Client: The target is an HTH marR-type domain-containing protein from Clostridia.

Target sequence: MLKKEDVIRFSAGIHFSQERLFNAFLREKGIKNISISKFRVLEVLWKNKETGIVFSGICQETDLAKSTVSIMLSNMEEQGLIYRVANGTDIQNVLFYPTEEGCRYKNEYYEIMDKIYEIIYEGVSDEEKEVYEKVLSTITENYKKRIYKKKRK

Starting minibinder: SRRAKTRRSLEIFLGDPDPIDDPEDLAFLRRGLAVLQASDGGDASPADRIHIEAIEAYFAGDYARYDAARRRLQ

Here is the predicted structure of the unmutated complex.
């Protein structure tokens, strides 16, 4: 069994390694102007392309701090990847949408995600993978309960 | 510009009425206030005064004034 600090350290190491691998695949495809964090926001917008999504929904879906998301959205608007639309009947709700440029690399994004998914499970049995994914889901839920419980009114 | 980027970020952030209690978000507000209060350079906007009012009201604990200023930015 791993020590407690090693378990925490490995999780951070896995995140860092996945980010480096994702960036290597982006370079291979010649995609230089969109970071992995911007792709996370774009993925949320692609899933909600028909209806748009409000700022708070993006924060919830990405699990990022409001300040981080607000800065990213401002930068992505300036870059021409997203746009906003005021909801005429709900003046407090501005909806965010991807632009045509913000959708340009959608297929490449999912191709890279598929490659990484295959790589990380090399040498892992289907049984081990199923258990691991259940455990990851539970751990993620435990973090969310702690974090978002404090932010509820 | 930095001022214009800061204004856009604050506009998005302050559009959300939810309480602000994350230390990272509070630090973001303080940095934004400092940028807008700086006397240098172009890109000043009437909205800057409203952003400043909202942030100052929030840290003074005047949540009625904060909410009023925030809504004017919408």
């Amino acid at each position: 069994m791993l020590k407690k600090e090693d378990v925490i350290r490995f999780s951070a190491g896995i995140h860092f390694s996945q980010e480096r691998l994702f960036n290597a695949f982006l370079r291979e495809k010649g995609i230089k102007n969109i970071s992995i964090s911007k792709f996370r926001v774009l993925e949320v917008l692609w899933k909600n392309k028909e209806t748009g999504i409000v700022f708070s929904g993006i924060c919830q879906e990405t699990d990022l701090a409001k300040s981080t998301v607000s800065i990213m959205l401002s930068n992505m608007e300036e870059q021409g990847l997203i746009y906003r639309v005021a909801n005429g009947t709900d003046i407090q709700n501005v909806l965010f949408y991807p632009t045509e440029e913000g959708c340009r690399y959608k297929n490449e994004y999912y191709e890279i995600m598929d490659k990484i998914y295959e790589i990380i499970y090399e040498g892992v049995s289907d049984e081990e993978k199923e258990v691991y994914e259940k455990v990851l889901s539970t751990i993620t839920e435990n973090y969310k309960k702690r974090i978002y419980k404090k932010k509820r009114k | 510009s930095r001022r214009a980027k800061t204004r856009r970020s604050l506009e998005i952030f302050l559009g959300d009425p939810d309480p602000i209690d994350d230390p990272e978000d509070l630090a973001f507000l303080r940095r934004g206030l400092a940028v807008l209060q700086a006397s240098d350079g172009g890109d000043a906007s009437p909205a800057d005064r409203i952003h400043i009012e909202a942030i100052e009201a929030y840290f003074a604990g005047d949540y009625a004034r904060y909410d009023a200023a925030r809504r004017r930015l919408q």

Consultant: Every structure and outcome here is a computed prediction, and none is a laboratory measurement.

Client: What happens in the first trial, E11Y/D18S?

Consultant: The binder's E11, in helix 1, forms a salt bridge with target R84, and its loop residue D18 grazes target K66. The pair is predicted to be advantageous and becomes the template, the best design so far. Y11 packs against R84, S18 hydrogen-bonds to K66, and binder D25 now also touches K66. The added packing and hydrogen bond may outweigh the lost salt bridge.

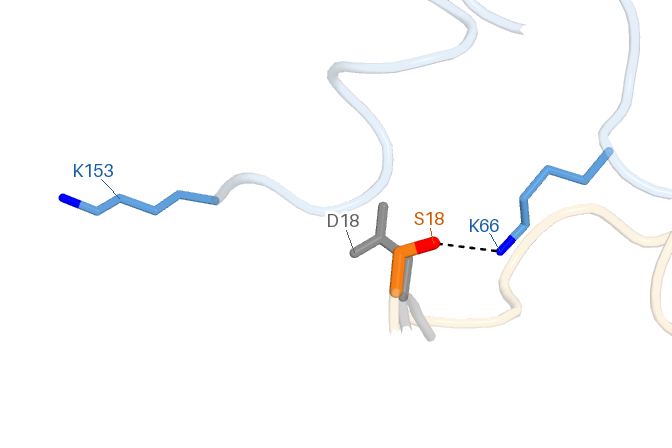
D18S near target K66 and K153, with the old side chain gray, the new one orange and target residues blue. Throughout, dashed lines are the polar contacts of just the one model drawn; the text counts only contacts that most of the models share.

Client: How does K5H/F13W fare?

Consultant: Both sit in helix 1, where K5 brushes target S74 and E78, and F13 packs against target K66, S67 and S70. The variant ranks far worse and is dropped. No reliable complex emerges. Tryptophan may be too bulky here, though histidine's weaker charge near E78 could also matter.

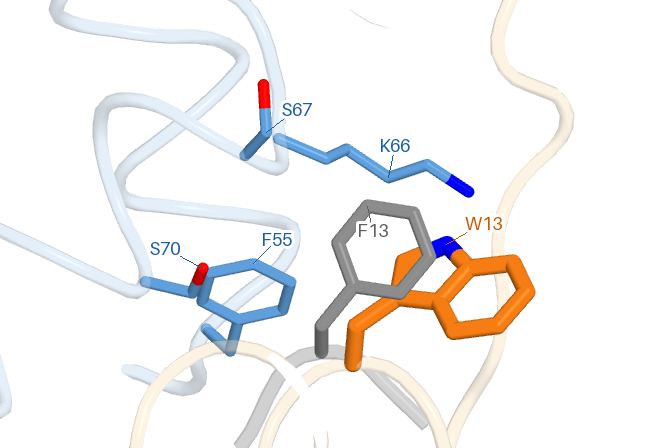
F13W overlaid on the template's pose, with target F55, K66, S67 and S70.

Client: And D16L/E24N?

Consultant: D16, in the loop, rests against target F55 and K66 and forms a salt bridge with the lysine. E24, in helix 2, hydrogen-bonds to target T68. The edits are predicted to be highly damaging, so the template stays. The binding mode becomes uncertain, perhaps because leucine cannot pair with K66's charge.

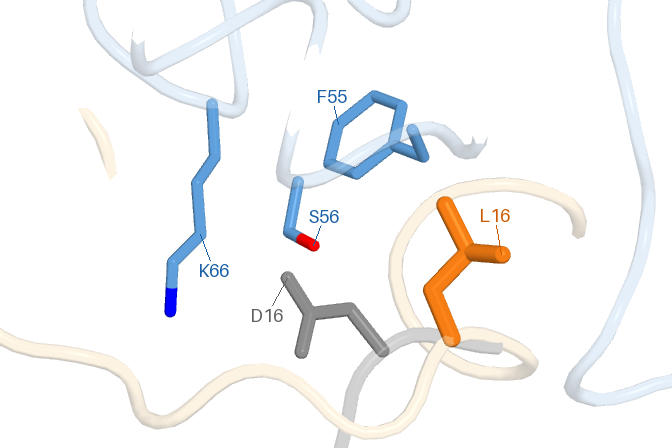
D16L beside target F55, S56 and K66.

Client: What about R8D/S9Q?

Consultant: In helix 1, R8 hydrogen-bonds to target S74 and pairs with target E78, while S9 lies against target I71. Predicted affinity is much higher, making this the new template. D8 keeps the S74 bond and forms a salt bridge with target R84, despite the like charge of target E77 nearby. Q9 packs on I71 and S74 and makes a backbone hydrogen bond with target S70.

Binder K5 now pairs with E78, and binder P19 and Q74 reach target R152 and D90, respectively. The gain plausibly comes from giving both R84 and E78 a charged partner while filling more space, but the edits cannot be judged separately.

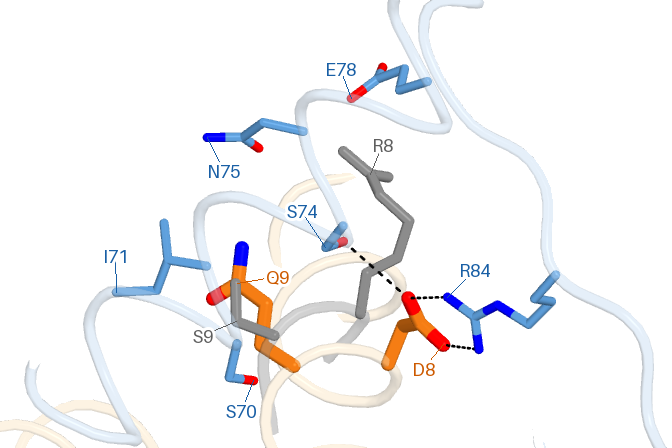
R8D/S9Q among target S70, I71, S74, E78 and R84.

Client: What does F13L/R31K do?

Consultant: F13 lies against target K66 and S67, and R31, in helix 2, only skims target I71. This variant ranks far worse and is set aside. L13 touches K66 but loses S67, and K31 has no lasting contact. Binder S18 and D25 gain backbone hydrogen bonds with K66, evidently without compensating. Leucine may cover this surface less well than a flat ring.

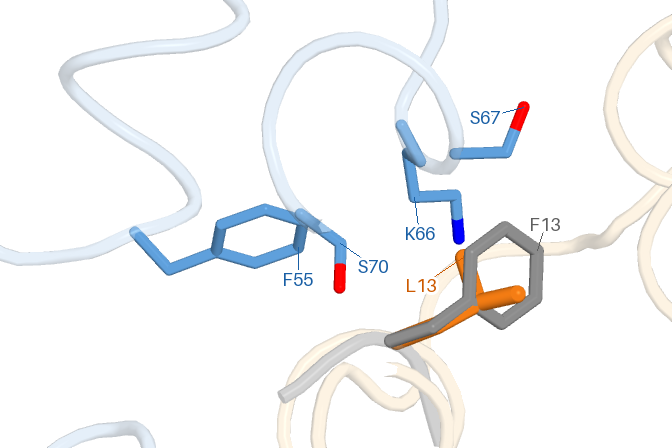
F13L with target F55, K66, S67 and S70.

Client: How about D16E/Q74Y?

Consultant: D16 packs on target F55 and holds target K66 through packing, a salt bridge and a backbone hydrogen bond. The binder's last residue, Q74, touches target D90 and I91 and hydrogen-bonds to the I91 backbone. The pair is predicted to be strongly deleterious and is not kept. E16 touches F55 and target S56 but lets go of K66. Y74 retains only packing on I91, and binder P19 loses target R152. Since glutamate keeps the charge, side-chain length may matter at 16, although the loss at 74 could contribute.

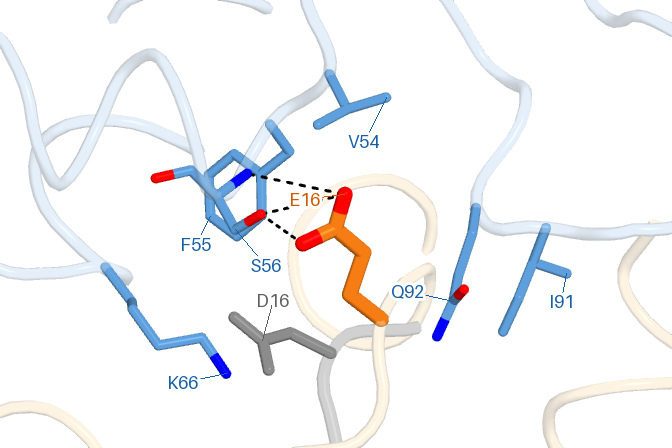
D16E near target F55, S56 and K66.

Client: What comes of L14Y/E24V?

Consultant: L14, in helix 1, has no consistent target contact, and E24 by now just grazes target S67. The variant ranks better and takes over as the template. Y14 lightly touches target I91 and Q92, while V24 packs on target A65 and makes a backbone hydrogen bond with S67. Binder D16 adds target S56, S18 now bonds to target K66 through backbone, and P19 loses target R152. A compact nonpolar group probably suits A65 better than glutamate does, though Y14 may help too.

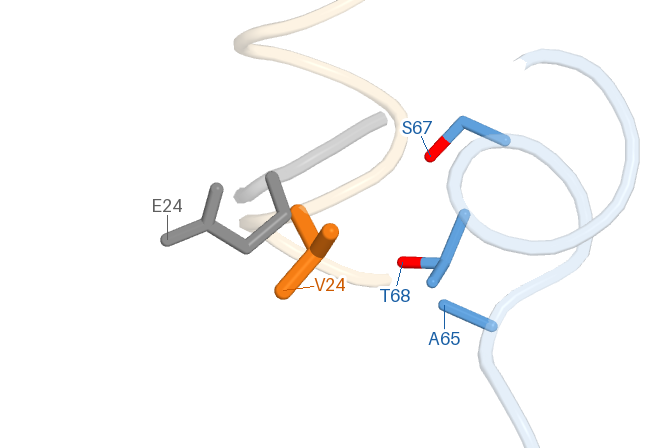
E24V beside target A65, S67 and T68.

Client: And D25S/F28Y?

Consultant: Both are in helix 2. D25 hydrogen-bonds to the side chain and backbone of target S67, and F28 packs on S67 and target I71. Predicted affinity is far lower, and the template stands. No dependable pose shows why. Serine may fall short of S67, or tyrosine's hydroxyl may fit poorly near I71.

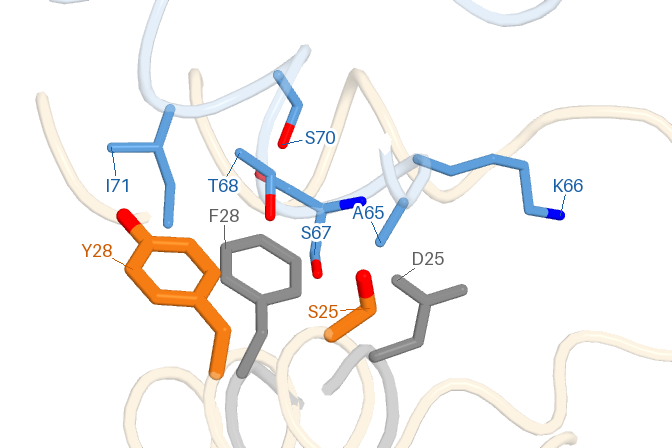
D25S/F28Y overlaid on the template's pose, with target S67, T68 and I71.

Client: What is the prediction for S18K/D22E?

Consultant: In the loop, S18 has its backbone hydrogen bond with target K66, and D22 brushes target A65. The edits are predicted to be very damaging and are discarded. The binder has no convincing placement. A lysine at 18 might repel K66, but that is only an inference.

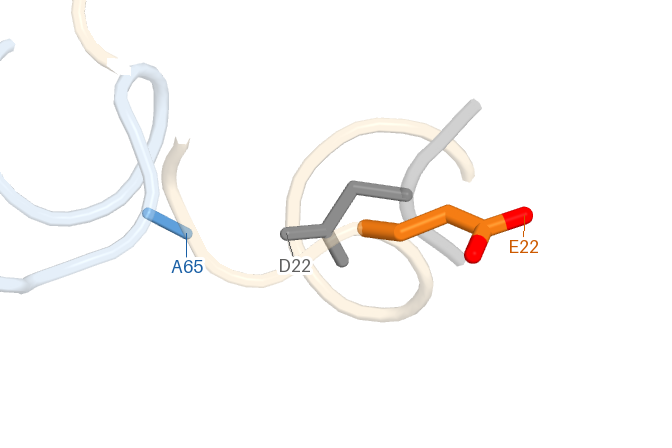
D22E overlaid on the template's pose, near target A65.

Client: What about F13N/S18D?

Consultant: F13 covers target K66 and S67, and S18 bonds to K66. The result ranks far worse, leaving the template unchanged. The pose is unresolved. Aspartate occupied position 18 in the starting design, so suspicion falls more on replacing the ring with a small polar group.

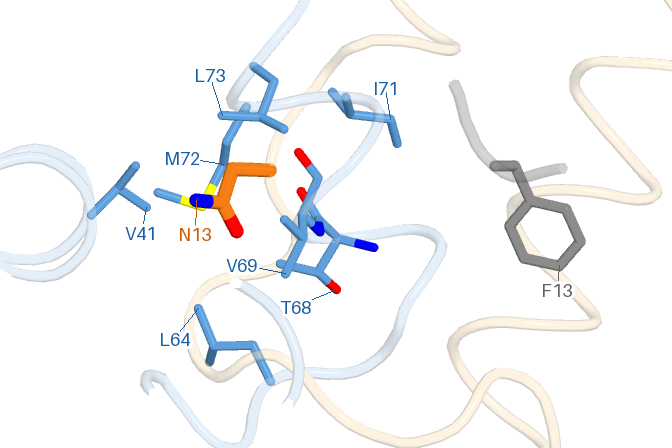
F13N overlaid on the template's pose, with target residues including T68, V69, I71 and M72.

Client: How does F13L/P19Y do?

Consultant: F13 has those same contacts, and P19, in the loop, lightly touches target K66 and K151. Predicted affinity drops sharply, so neither edit stays. There is no trustworthy complex to inspect. Leucine at 13 is again a suspect, and removing proline may also loosen the loop.

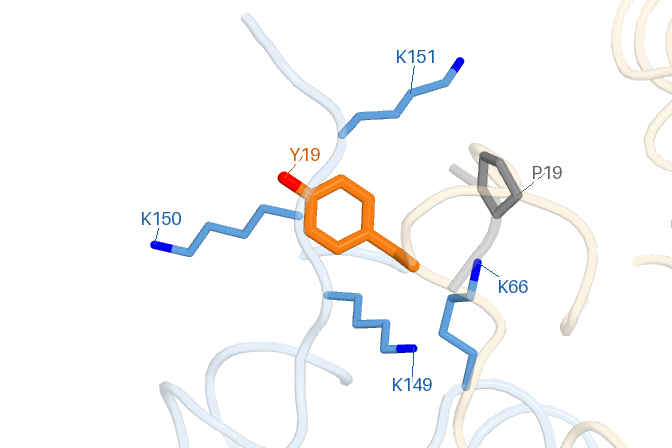
P19Y overlaid on the template's pose, near target K66, K149, K150 and K151.

Client: And Y11P/D25E?

Consultant: In the current template, Y11 hydrogen-bonds to the backbone of target T89 and packs on target I91, while D25 holds target S67. This pair is predicted to be severely deleterious and is rejected. No clear pose forms. Proline probably disturbs helix 1, and glutamate may overshoot S67.

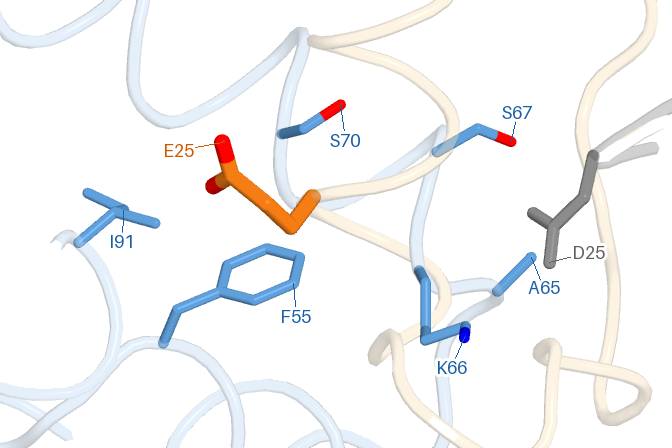
D25E overlaid on the template's pose, with target A65, K66, S67 and S70.

Client: What happens with I20V/Q74I?

Consultant: The loop's I20 has only a glancing contact with target K66, and binder Q74 rests on target T89 and D90. The variant ranks far worse and is not carried forward. Its placement is uncertain, and these modest contacts do not explain so large a loss.

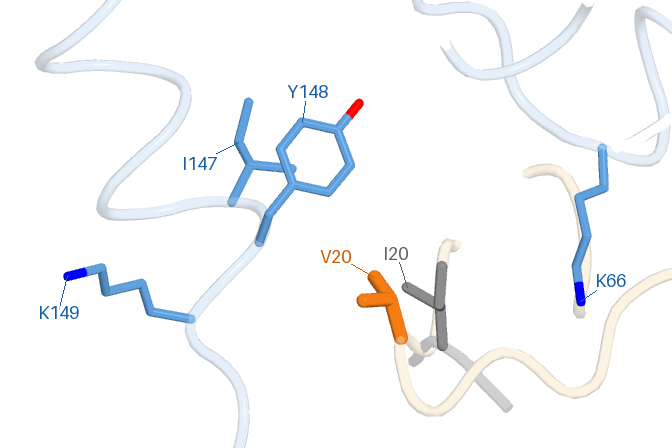
I20V with target K66, I147, Y148 and K149.

Client: What of I12V/D16L?

Consultant: I12, in helix 1, nestles among target F55, S70, L73, S74 and R84. D16 packs on target F55, S56 and K66, with a backbone hydrogen bond to K66. Predicted affinity is much lower, and the template holds. No firm binding mode appears. Valine may underfill the pocket, but D16L also featured in an earlier loss, so I12V cannot be singled out.

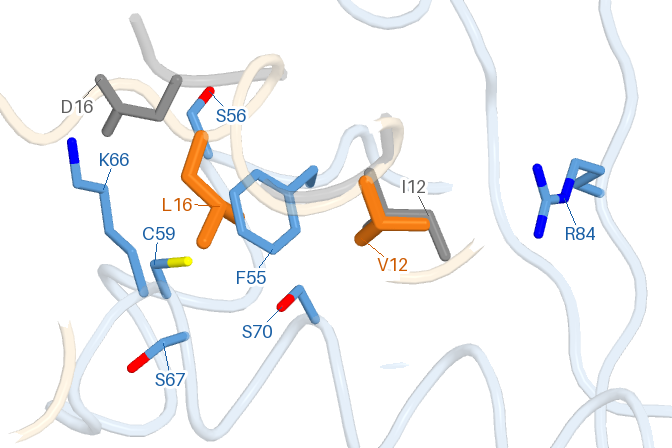
I12V/D16L overlaid on the template's pose, with target F55, S56, K66, S70 and R84.

Client: How does F13G/R31L turn out?

Consultant: F13 packs on target K66 and S67, and R31 skims target I71. The edits are predicted to be heavily damaging and are left behind. The complex is poorly defined. Glycine removes the ring's packing and tends to weaken helices, making it the likelier cause.

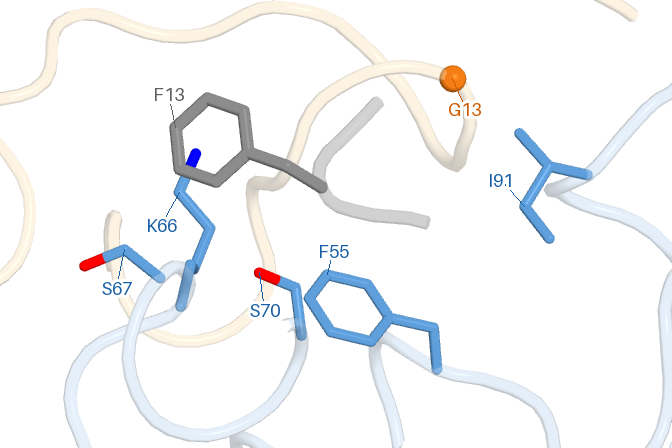
F13G overlaid on the template's pose, with target F55, K66, S67 and S70.

Client: And P17I/D21Q?

Consultant: Both lie in the loop, where P17 packs on target Q92 and D21 makes no regular contact. The pair is predicted to be neutral, so the template is retained. I17 grazes target K66 and Q92, and Q21 stays clear of the target. Binder R70 gains packing on Q92, while binder Q74 loses target D90. These small peripheral changes may simply balance out.

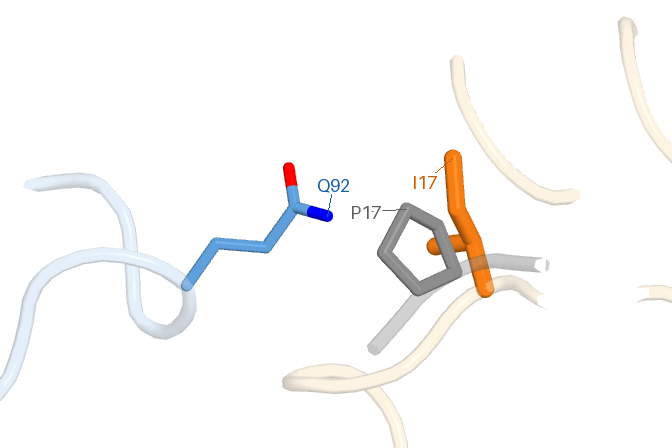
P17I next to target Q92.

Client: Which design is best overall?

Consultant: The one carrying R8D/S9Q/E11Y/L14Y/D18S/E24V. It ranks far better than the start, and its interface is predicted with confidence.

Final sequence: SRRAKTRDQLYIFYGDPSPIDDPVDLAFLRRGLAVLQASDGGDASPADRIHIEAIEAYFAGDYARYDAARRRLQ

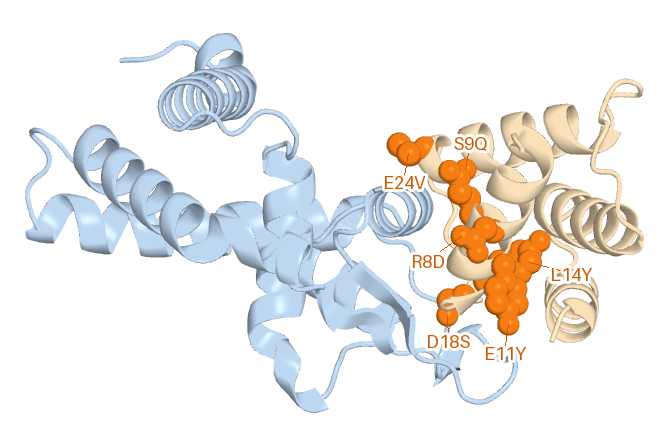
The final complex, with the target pale blue, the binder pale orange and side chains that differ from the start as orange spheres.

Client: So what does this target want from a binder?

Consultant: The predictions favor a nonpolar center with well-placed polar groups around it. Binder I12 fills the pocket by target F55 and L73, while the rings of F13 and F28 cover target K66, S67 and I71. Short acidic side chains suit binder positions 8, 16 and 25, facing target R84, K66 and S67, respectively, and a positive charge at 5 meets target E78. Around these, the favored binder residues are glutamine at 9 against target I71 and S74, tyrosine at 11 by target T89 and I91, serine at 18 by K66, and valine at 24 on target A65.

Edits always came in pairs, so individual assignments remain tentative. Still, the predictions argue against replacing F13, D16 or D25, even conservatively, and suggest caution with shrinking I12, changing binder Q74, placing lysine at 18, or putting proline or glycine in helix 1. Binder positions 17 and 21 appear to leave more freedom.